An exposed strand edge poses a particular chemical problem: its backbone needs precisely placed hydrogen-bond partners, while the side chains around it ask for a mix of greasy and polar company. Our site on archaemetzincin, a zinc metalloprotease, offers such an edge in a cleft bordered by helices and loops. Every structure and outcome here is computed rather than measured, with binding judged from modelled interfaces.

The target sequence: MKVILLCIGSVDVEIMRSIQSRLCRIFPETDCVTFEDAMPIPQDTYNARRSQYHSSNILARIHDYAERSGADRVLGVTEVDLYVPQLNFVFGEAQCPGRSAIISLCRLRPEFYRQAANRPLFIERSVKEAVHELGHTLGLGHCRNPQCVMFFSNSIFDTDRKKSTFCERCYPLVVGLLGRL

The starting minibinder, 69 residues long: RRRFYVNGGMDPDAARRFIARLRREAAEGRVELTRRGDDEVFTFLDEDDYLLVVYLLPDGSFYIEIYLH

Structure prediction before any mutation:
């Protein structure tokens, strides 16, 4: 599988490298690269009342890029806070199945929760969210095992509880789906 | 139809109010309420005309599928 990481706005290069490295270790037979240019944050997706960007509308822009990219998957990574109308916030959103996903780092930082900076925790959370959304792009639904990366996250607590890897039920499904690419 | 999964949430009080609203709207016929195994399933169009499917698990957790038309 060929994955492109796409910055949506400015994103710390070290977090992008960490996500890239971890994705290649978690997904078998996967090449992951970060695209050299950032996509500007689509300002017409901004909701001033919420101070948030519409996740699904940004994801539509990522899909347009993915159709031209030649990659199997494109994962957008952004620092801005995301929403859909029915939720207070979004960690990520993905086509299932499809080429495109997005994650937001904003609510993965310990500082968002008024905690001390903790780079290992921030990286681990970011990898979990990236793996989760890429799993959806392959066609995986949610897993009911709260230790599986495919378990849904209604809060950061759910993210911290689960692992960054697929459980024994989900992992064979990932291998099979990658073999069809 | 293109299917999307959203990974996100709301605080517990907001979540309770959200599910309570979906139940009221289901009783009023604006939201479809069905069951899938032990889960309650709410189906409706949002303000942007996306089709939403909300899966409410017995433990009170939930997730959302989104469909484009």
């Amino acid at each position: 599988m060929k994955v492109i990481l796409l910055c949506i706005g400015s994103v710390d290069v070290e977090i992008m490298r960490s996500i890239q490295s971890r994705l290649c270790r978690i997904f078998p037979e996967t090449d992951c690269v970060t695209f050299e240019d950032a996509m500007p944050i689509p300002q017409d997706t901004y909701n001033a009342r919420r101070s948030q960007y519409h996740s699904s509308n940004i994801l539509a822009r990522i899909h347009d890029y993915a159709e031209r990219s030649g990659a199997d998957r494109v994962l957008g990574v952004t620092e801005v806070d995301l929403y859909v109308p029915q939720l207070n916030f979004v960690f990520g959103e993905a086509q299932c199945p499809g080429r495109s996903a997005i994650i937001s780092l904003c609510r993965l930082r310990p500082e968002f929760y008024r905690q001390a900076a903790n780079r290992p925790l921030f990286i681990e959370r970011s990898v979990k969210e990236a793996v989760h959304e890429l799993g959806h792009t392959l066609g995986l639904g949610h897993c009911r095992n709260p230790q599986c990366v495919m378990f849904f996250s209604n809060s950061i607590f759910d993210t911290d509880r689960k692992k960054s890897t697929f459980c024994e039920r989900c992992y064979p499904l990932v291998v099979g789906l990658l073999g069809r690419l | 139809r293109r299917r999307f999964y959203v990974n996100g949430g709301m605080d517990p009080d907001a979540a309770r109010r959200f599910i309570a609203r979906l139940r009221r709207e289901a009783a009023e016929g604006r939201v479809e309420l069905t069951r899938r195994g032990d889960d309650e399933v709410f189906t409706f169009l949002d303000e942007d005309d996306y089709l939403l499917v909300v899966y409410l698990l017995p433990d009170g957790s939930f997730y959302i599928e989104i469909y484009l038309h």

The binder lays its first strand along the cleft, pairing backbones with target residues between N88 and C96. Its fifth strand meets target L87, H142 and F152, while other side chains gather around target Q86. Each mutant is built on, and compared with, the current lead, initially this starting design.

## Mutant 1: F4I

Computationally, the binder carrying F4I binds comparably to the starting design, which stays the lead. In the first strand, F4 rests against target L59, A94 and Q95. Isoleucine keeps A94 and Q95 and trades L59 for E93, so an aromatic ring seems optional here.

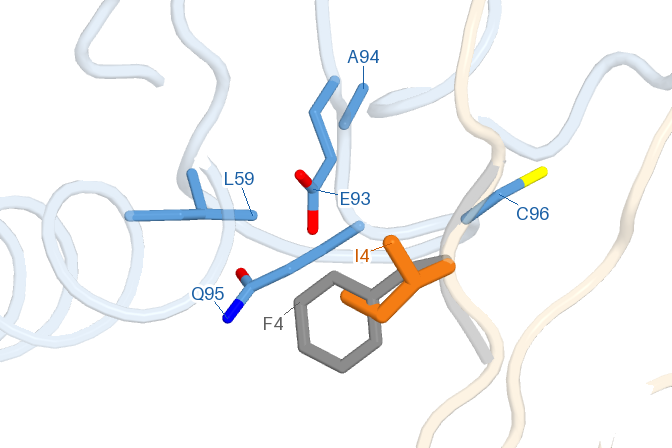
F4I, with the old side chain in gray, the new one in orange, and target L59, E93, A94 and Q95 in blue. Only one of the repeated predictions is pictured each time, with dashes for its possible hydrogen bonds; the text counts only contacts that most of the models share.

## Mutant 2: V6A

Following V6A, the binder is predicted to bind about as strongly as before, and the lead is unchanged. This first-strand valine touches target V84, V90 and E93, whereas alanine reaches only V84. The extra packing apparently contributes little.

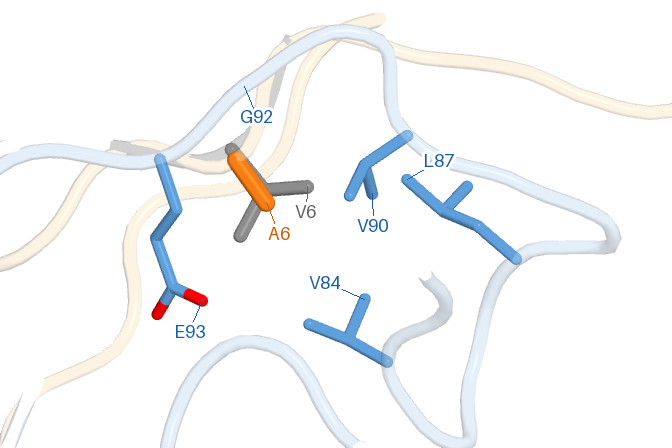
V6A beside target V84, V90 and E93.

## Mutant 3: R2Q, F4L and Y63K

The variant combining R2Q, F4L and Y63K is expected to lose a great deal of affinity. In the first strand, Q2 exchanges arginine's hydrogen bond to target H63 for one to the P97 backbone and contact with Q95. L4 keeps target Q95 and gains E93, but leaves L59 and A94. In the fifth strand, Y63 lies against target H142 and F152, while K63 finds no lasting partner.

Binder L57 and S61 also leave target F152, and binder G8 loses its hydrogen bond to target N154. New contacts from binder Y50 and I66 do not compensate. Uncovering F152 is a plausible cause, but no replacement can be blamed individually.

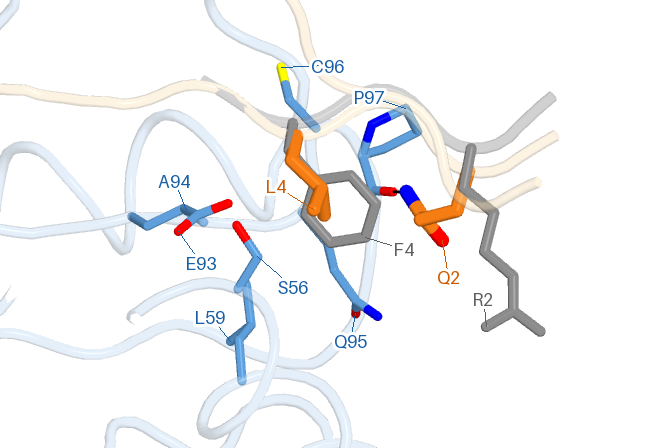
F4L and R2Q among target L59, E93, Q95 and P97.

## Mutant 4: F62I

In the model, the binder carrying F62I compares very unfavorably with the current lead. F62, in the fifth strand, presses against target L87 and hydrogen-bonds through its backbone to target N154. Isoleucine only grazes target F152 and N154. Binder G8 also loses its bond to N154, and binder L57 its contact with F152, suggesting that the ring helps seat this whole region.

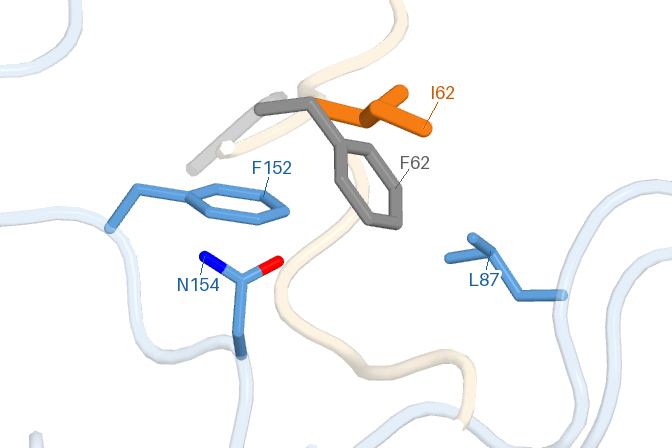
F62I with target L87, F152 and N154.

## Mutant 5: G9Y

Following G9Y, predicted binding is much weaker. G9 ends the first strand, pairing with the backbone of target N88 and F89. Tyrosine preserves that pairing and adds packing against target F89, N154 and S155, but binder G8 loses its hydrogen bond to N154. The added bulk probably disturbs a close backbone fit.

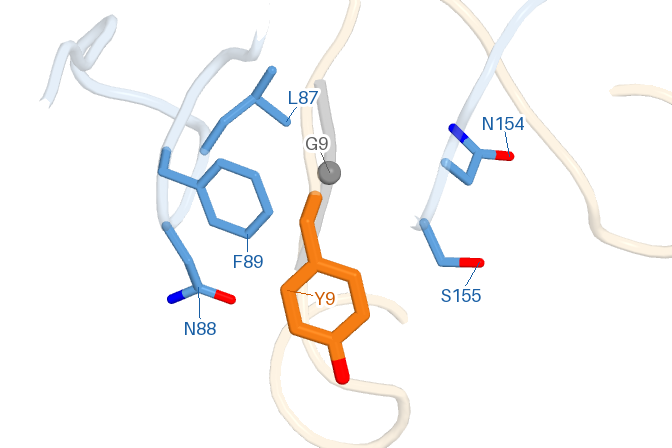
G9Y among target N88, F89, N154 and S155.

## Mutant 6: M10K

The M10K variant is predicted to gain affinity, and it becomes the current lead. In the loop after the first strand, methionine lies against target L87 and N88. Lysine retains both contacts and adds a hydrogen bond to the backbone of target Q86. Its hydrocarbon stem can stand in for methionine while its amine donates to a carbonyl, which may explain the gain.

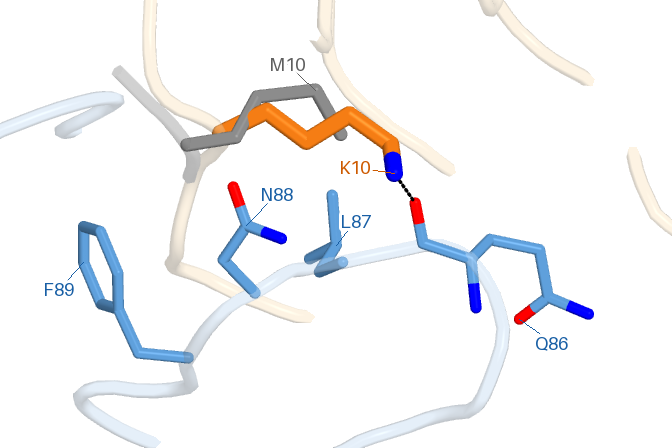
M10K beside target Q86, L87 and N88.

## Mutant 7: I66R

Computationally, the binder carrying I66R is on a par with the current lead, so isoleucine stays. I66, in the fifth strand, only brushes target S56 and E93. Arginine hydrogen-bonds to S56, forms a salt bridge with E93 and touches target V84, and further contacts appear at target P85 and Q86. The cost of stripping water from charged groups may offset these additions.

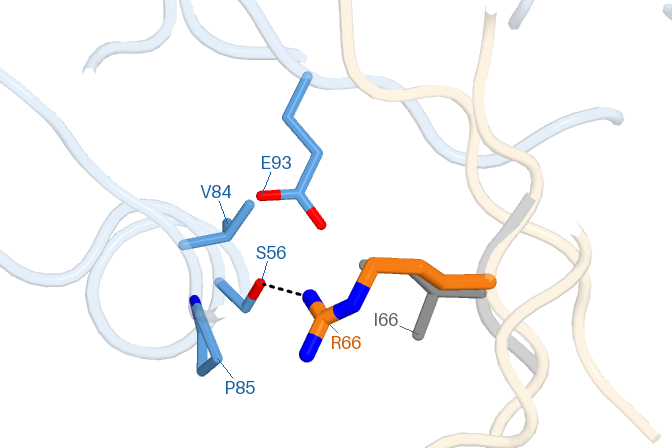
I66R with target S56, V84 and E93.

## Mutant 8: G8L

Following G8L, the binder is expected to bind far more weakly. G8 sits in the first strand, its backbone hydrogen-bonded to target S153 and N154. With leucine, the binder cannot be placed reliably, so there are no new contacts to interpret. Most likely, such a close approach leaves no room for a bulky side chain.

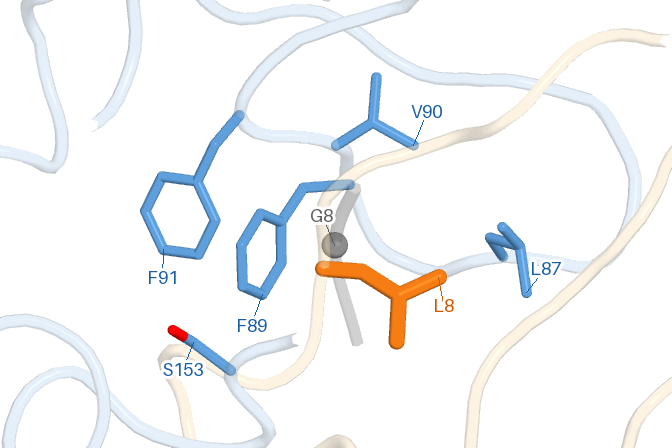
G8L amid target F89, V90, F91 and S153.

## Mutant 9: D46Y

The D46Y variant is predicted to keep roughly the current lead's affinity and is not carried forward. In the third strand, aspartate hydrogen-bonds to target Q86, while tyrosine leans on target P85 instead. Exchanging a polar contact for ring packing looks like an even trade.

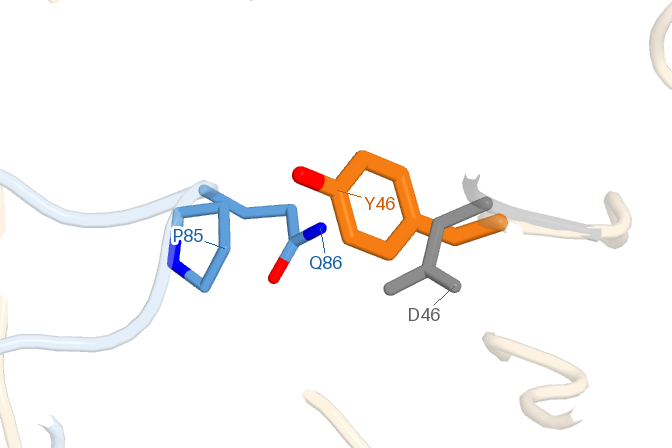
D46Y next to target P85 and Q86.

## Mutant 10: N7H, D11P and A14E

In the model, the binder carrying N7H, D11P and A14E binds much like the current lead, which stays in place. At first-strand position 7, histidine preserves asparagine's backbone pairing with target F91 and G92 and its contacts with E129, H132 and S153. It adds packing against target F152 and a further hydrogen bond to S153.

Around target N88, the loop residue P11 substitutes packing for a backbone hydrogen bond, the helix residue E14 forms a hydrogen bond where alanine hardly reached, and binder K10 gains one too. Binder G8, however, loses its pairing with target S153. Gains and losses may cancel, though the individual effects cannot be separated.

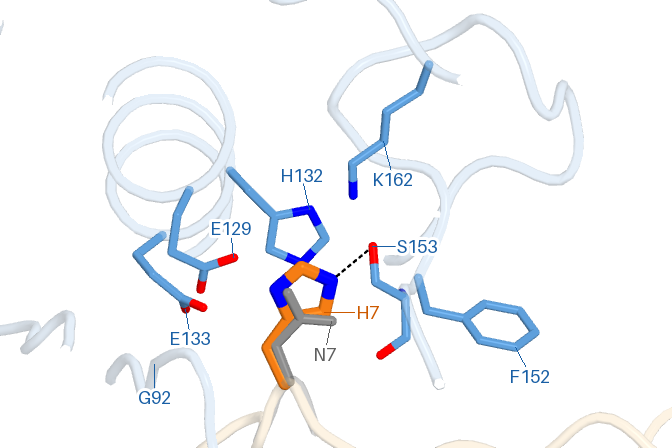
N7H among target E129, H132, F152 and S153.

## Mutant 11: S61T

Following S61T, modelled binding is weaker. Both serine and threonine at this fifth-strand position sit against target F152, so the contacts do not explain the loss. Threonine's extra methyl group may simply fit less comfortably.

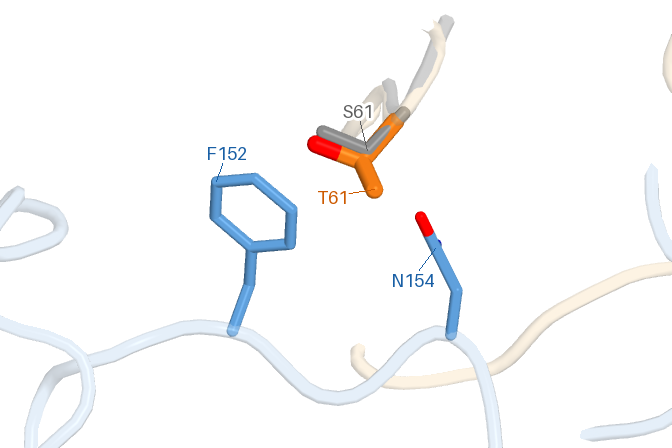
S61T beside target F152 and N154.

## Mutant 12: R3Y

The R3Y variant is expected to lose affinity sharply. Near the start of the first strand, tyrosine reproduces arginine's packing and hydrogen bonding with target C96, and binder F4 even gains contact with target E93. Nothing in these contacts accounts for the drop. The position may prefer a flexible, positively charged chain to a rigid ring.

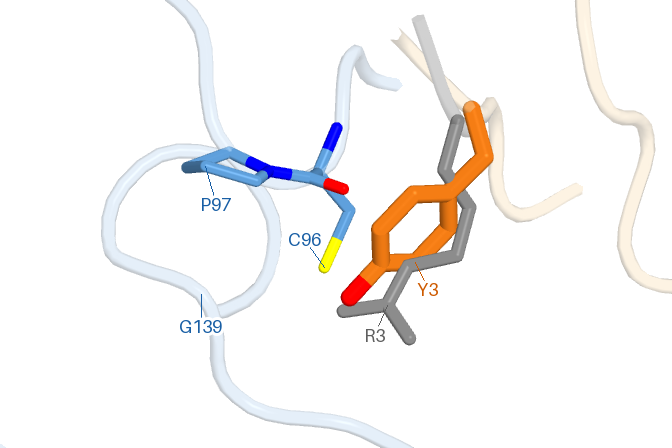
R3Y with target C96, P97 and G139.

## Mutant 13: V54L

Computationally, the binder carrying V54L compares favorably with the current lead and takes its place, retaining M10K. Neither residue at this fourth-strand position makes sustained contact with the target. Some packing actually disappears: binder Y5 leaves target G141, and binder V6 and K10 leave target L87. The contacts therefore offer no explanation, though leucine might fill the binder's own interior better.

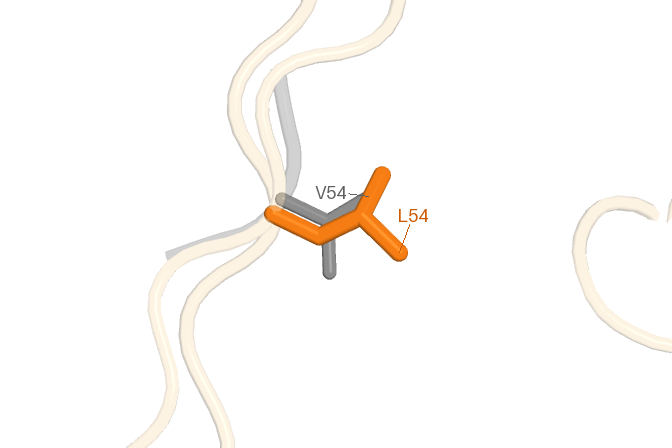
V54L, with no target residue close enough to be drawn.

## Mutant 14: G9P

Following G9P, the binder is predicted to bind far more weakly. Glycine's backbone pairs with target N88 and F89, whereas proline yields no trustworthy arrangement of the complex. Proline lacks an amide hydrogen and restricts backbone angles, and either property could disrupt the end of the first strand.

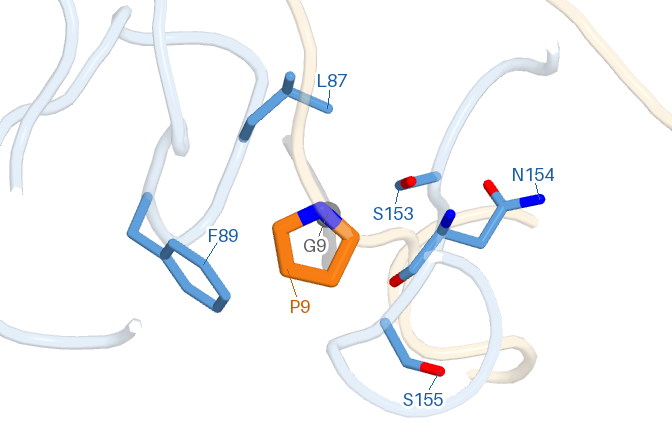
G9P near target L87, F89 and N154.

## Mutant 15: R3K, L52K and I66R

The variant combining R3K, L52K and I66R is expected to gain affinity, and all three replacements enter the current lead. In the first strand, K3 keeps the backbone pairing and packing with target C96 but drops arginine's additional hydrogen bond. In the fourth, K52 packs against target Q86 as leucine does and also hydrogen-bonds to it. In the fifth, R66 turns glancing contacts into packing, a hydrogen bond with target S56 and a salt bridge with target E93.

Elsewhere, binder Y5 regains target G141 and binder Y50 meets target S56, while binder N7 loses packing against target S153. Long chains with polar tips plausibly suit this surface, but credit belongs to the set. I66R alone made little difference on an earlier lead.

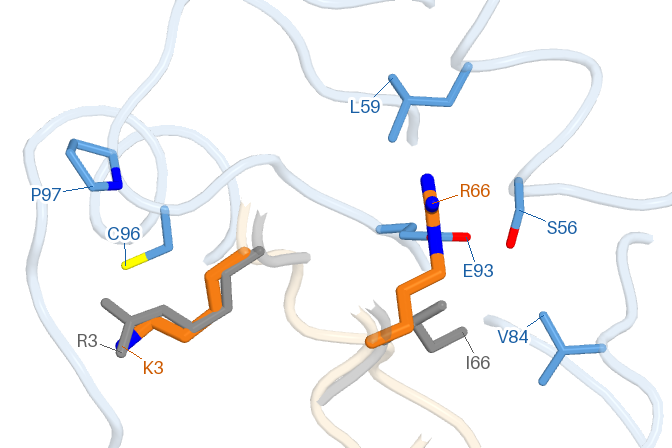
R3K and I66R with target S56, E93, C96 and P97.

## Mutant 16: F4W

In the model, the binder carrying F4W roughly matches the current lead, so phenylalanine stays. Tryptophan covers the same target residues, L59, A94 and Q95, and binder N7 recovers its packing against target S153. Together with F4I, this suggests a patch that accepts hydrophobic side chains of quite different sizes.

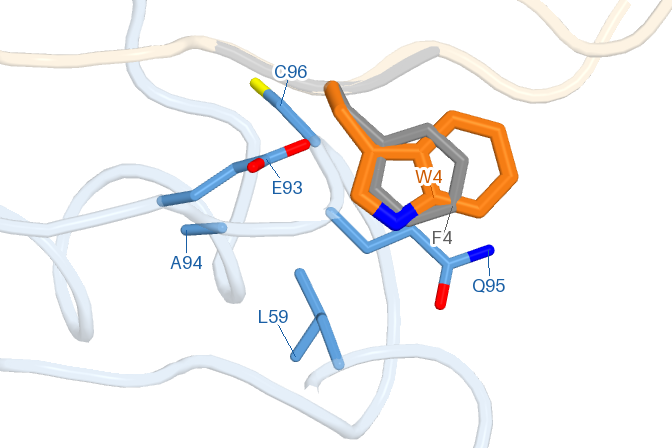
F4W against target L59, A94 and Q95.

## Mutant 17: G9I

Following G9I, computed binding is much weaker. Isoleucine contacts target F89, F91, N154 and S155, but glycine's backbone pairing with target N88 and F89 is gone. So are the hydrogen bonds from binder G8 to target N154 and from binder K52 to target Q86, along with the packing of binder R66 against target E93. With tyrosine, proline and isoleucine all faring badly, position 9 appears to need glycine's small size or flexibility.

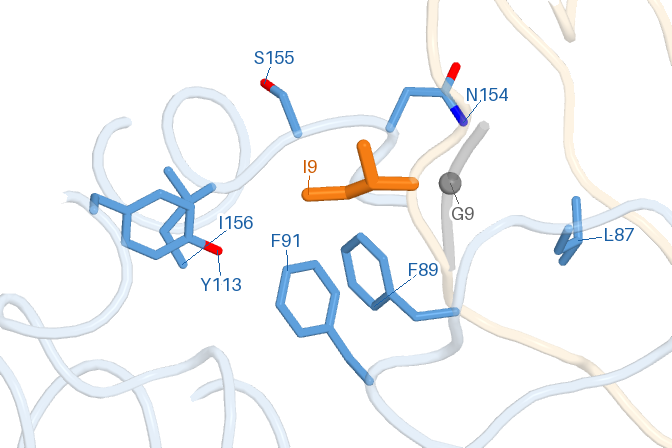
G9I among target F89, F91, N154 and S155.

## What this target wants

The best design overall is mutant 15, which carries R3K, M10K, L52K, V54L and I66R. Its predicted binding is far better than that of the starting design, and its interface is modelled with confidence.

The final sequence: RRKFYVNGGKDPDAARRFIARLRREAAEGRVELTRRGDDEVFTFLDEDDYLKVLYLLPDGSFYIERYLH

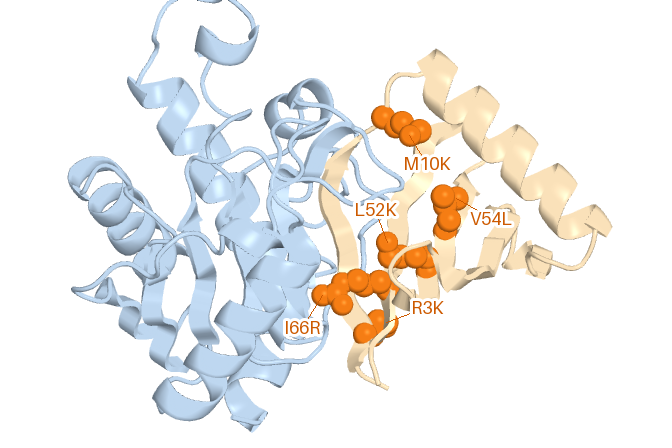
The final complex, with the target in pale blue, the binder in pale orange, and side chains that differ from the start as orange spheres.

The predictions favor a binder whose first strand pairs closely with the target backbone, with glycines at positions 8 and 9. Along that strand, they favor arginine or lysine at 3, accept several hydrophobic residues at 4, and tolerate valine or alanine at 6. Binder Y5, never varied, and a polar residue at 7 reach the target's histidines. In the fifth strand, the preference is for serine at 61 and phenylalanine at 62, near target F152 and L87, and more tentatively for tyrosine at 63.

Around this core, the models favor long, positively charged hydrogen-bond donors: lysine at 10 facing target Q86 and, as part of a set with K3, lysine at 52 facing Q86 and arginine at 66 facing target S56 and E93. Leucine is preferred at 54, away from the interface. The predictions argue against bulk at 8 or 9, proline at 9, tyrosine at 3, threonine at 61 and isoleucine at 62. They also counsel protecting the hydrogen bond from binder G8 to target N154, since the mutants that lose it fare much worse, even when they add contacts elsewhere.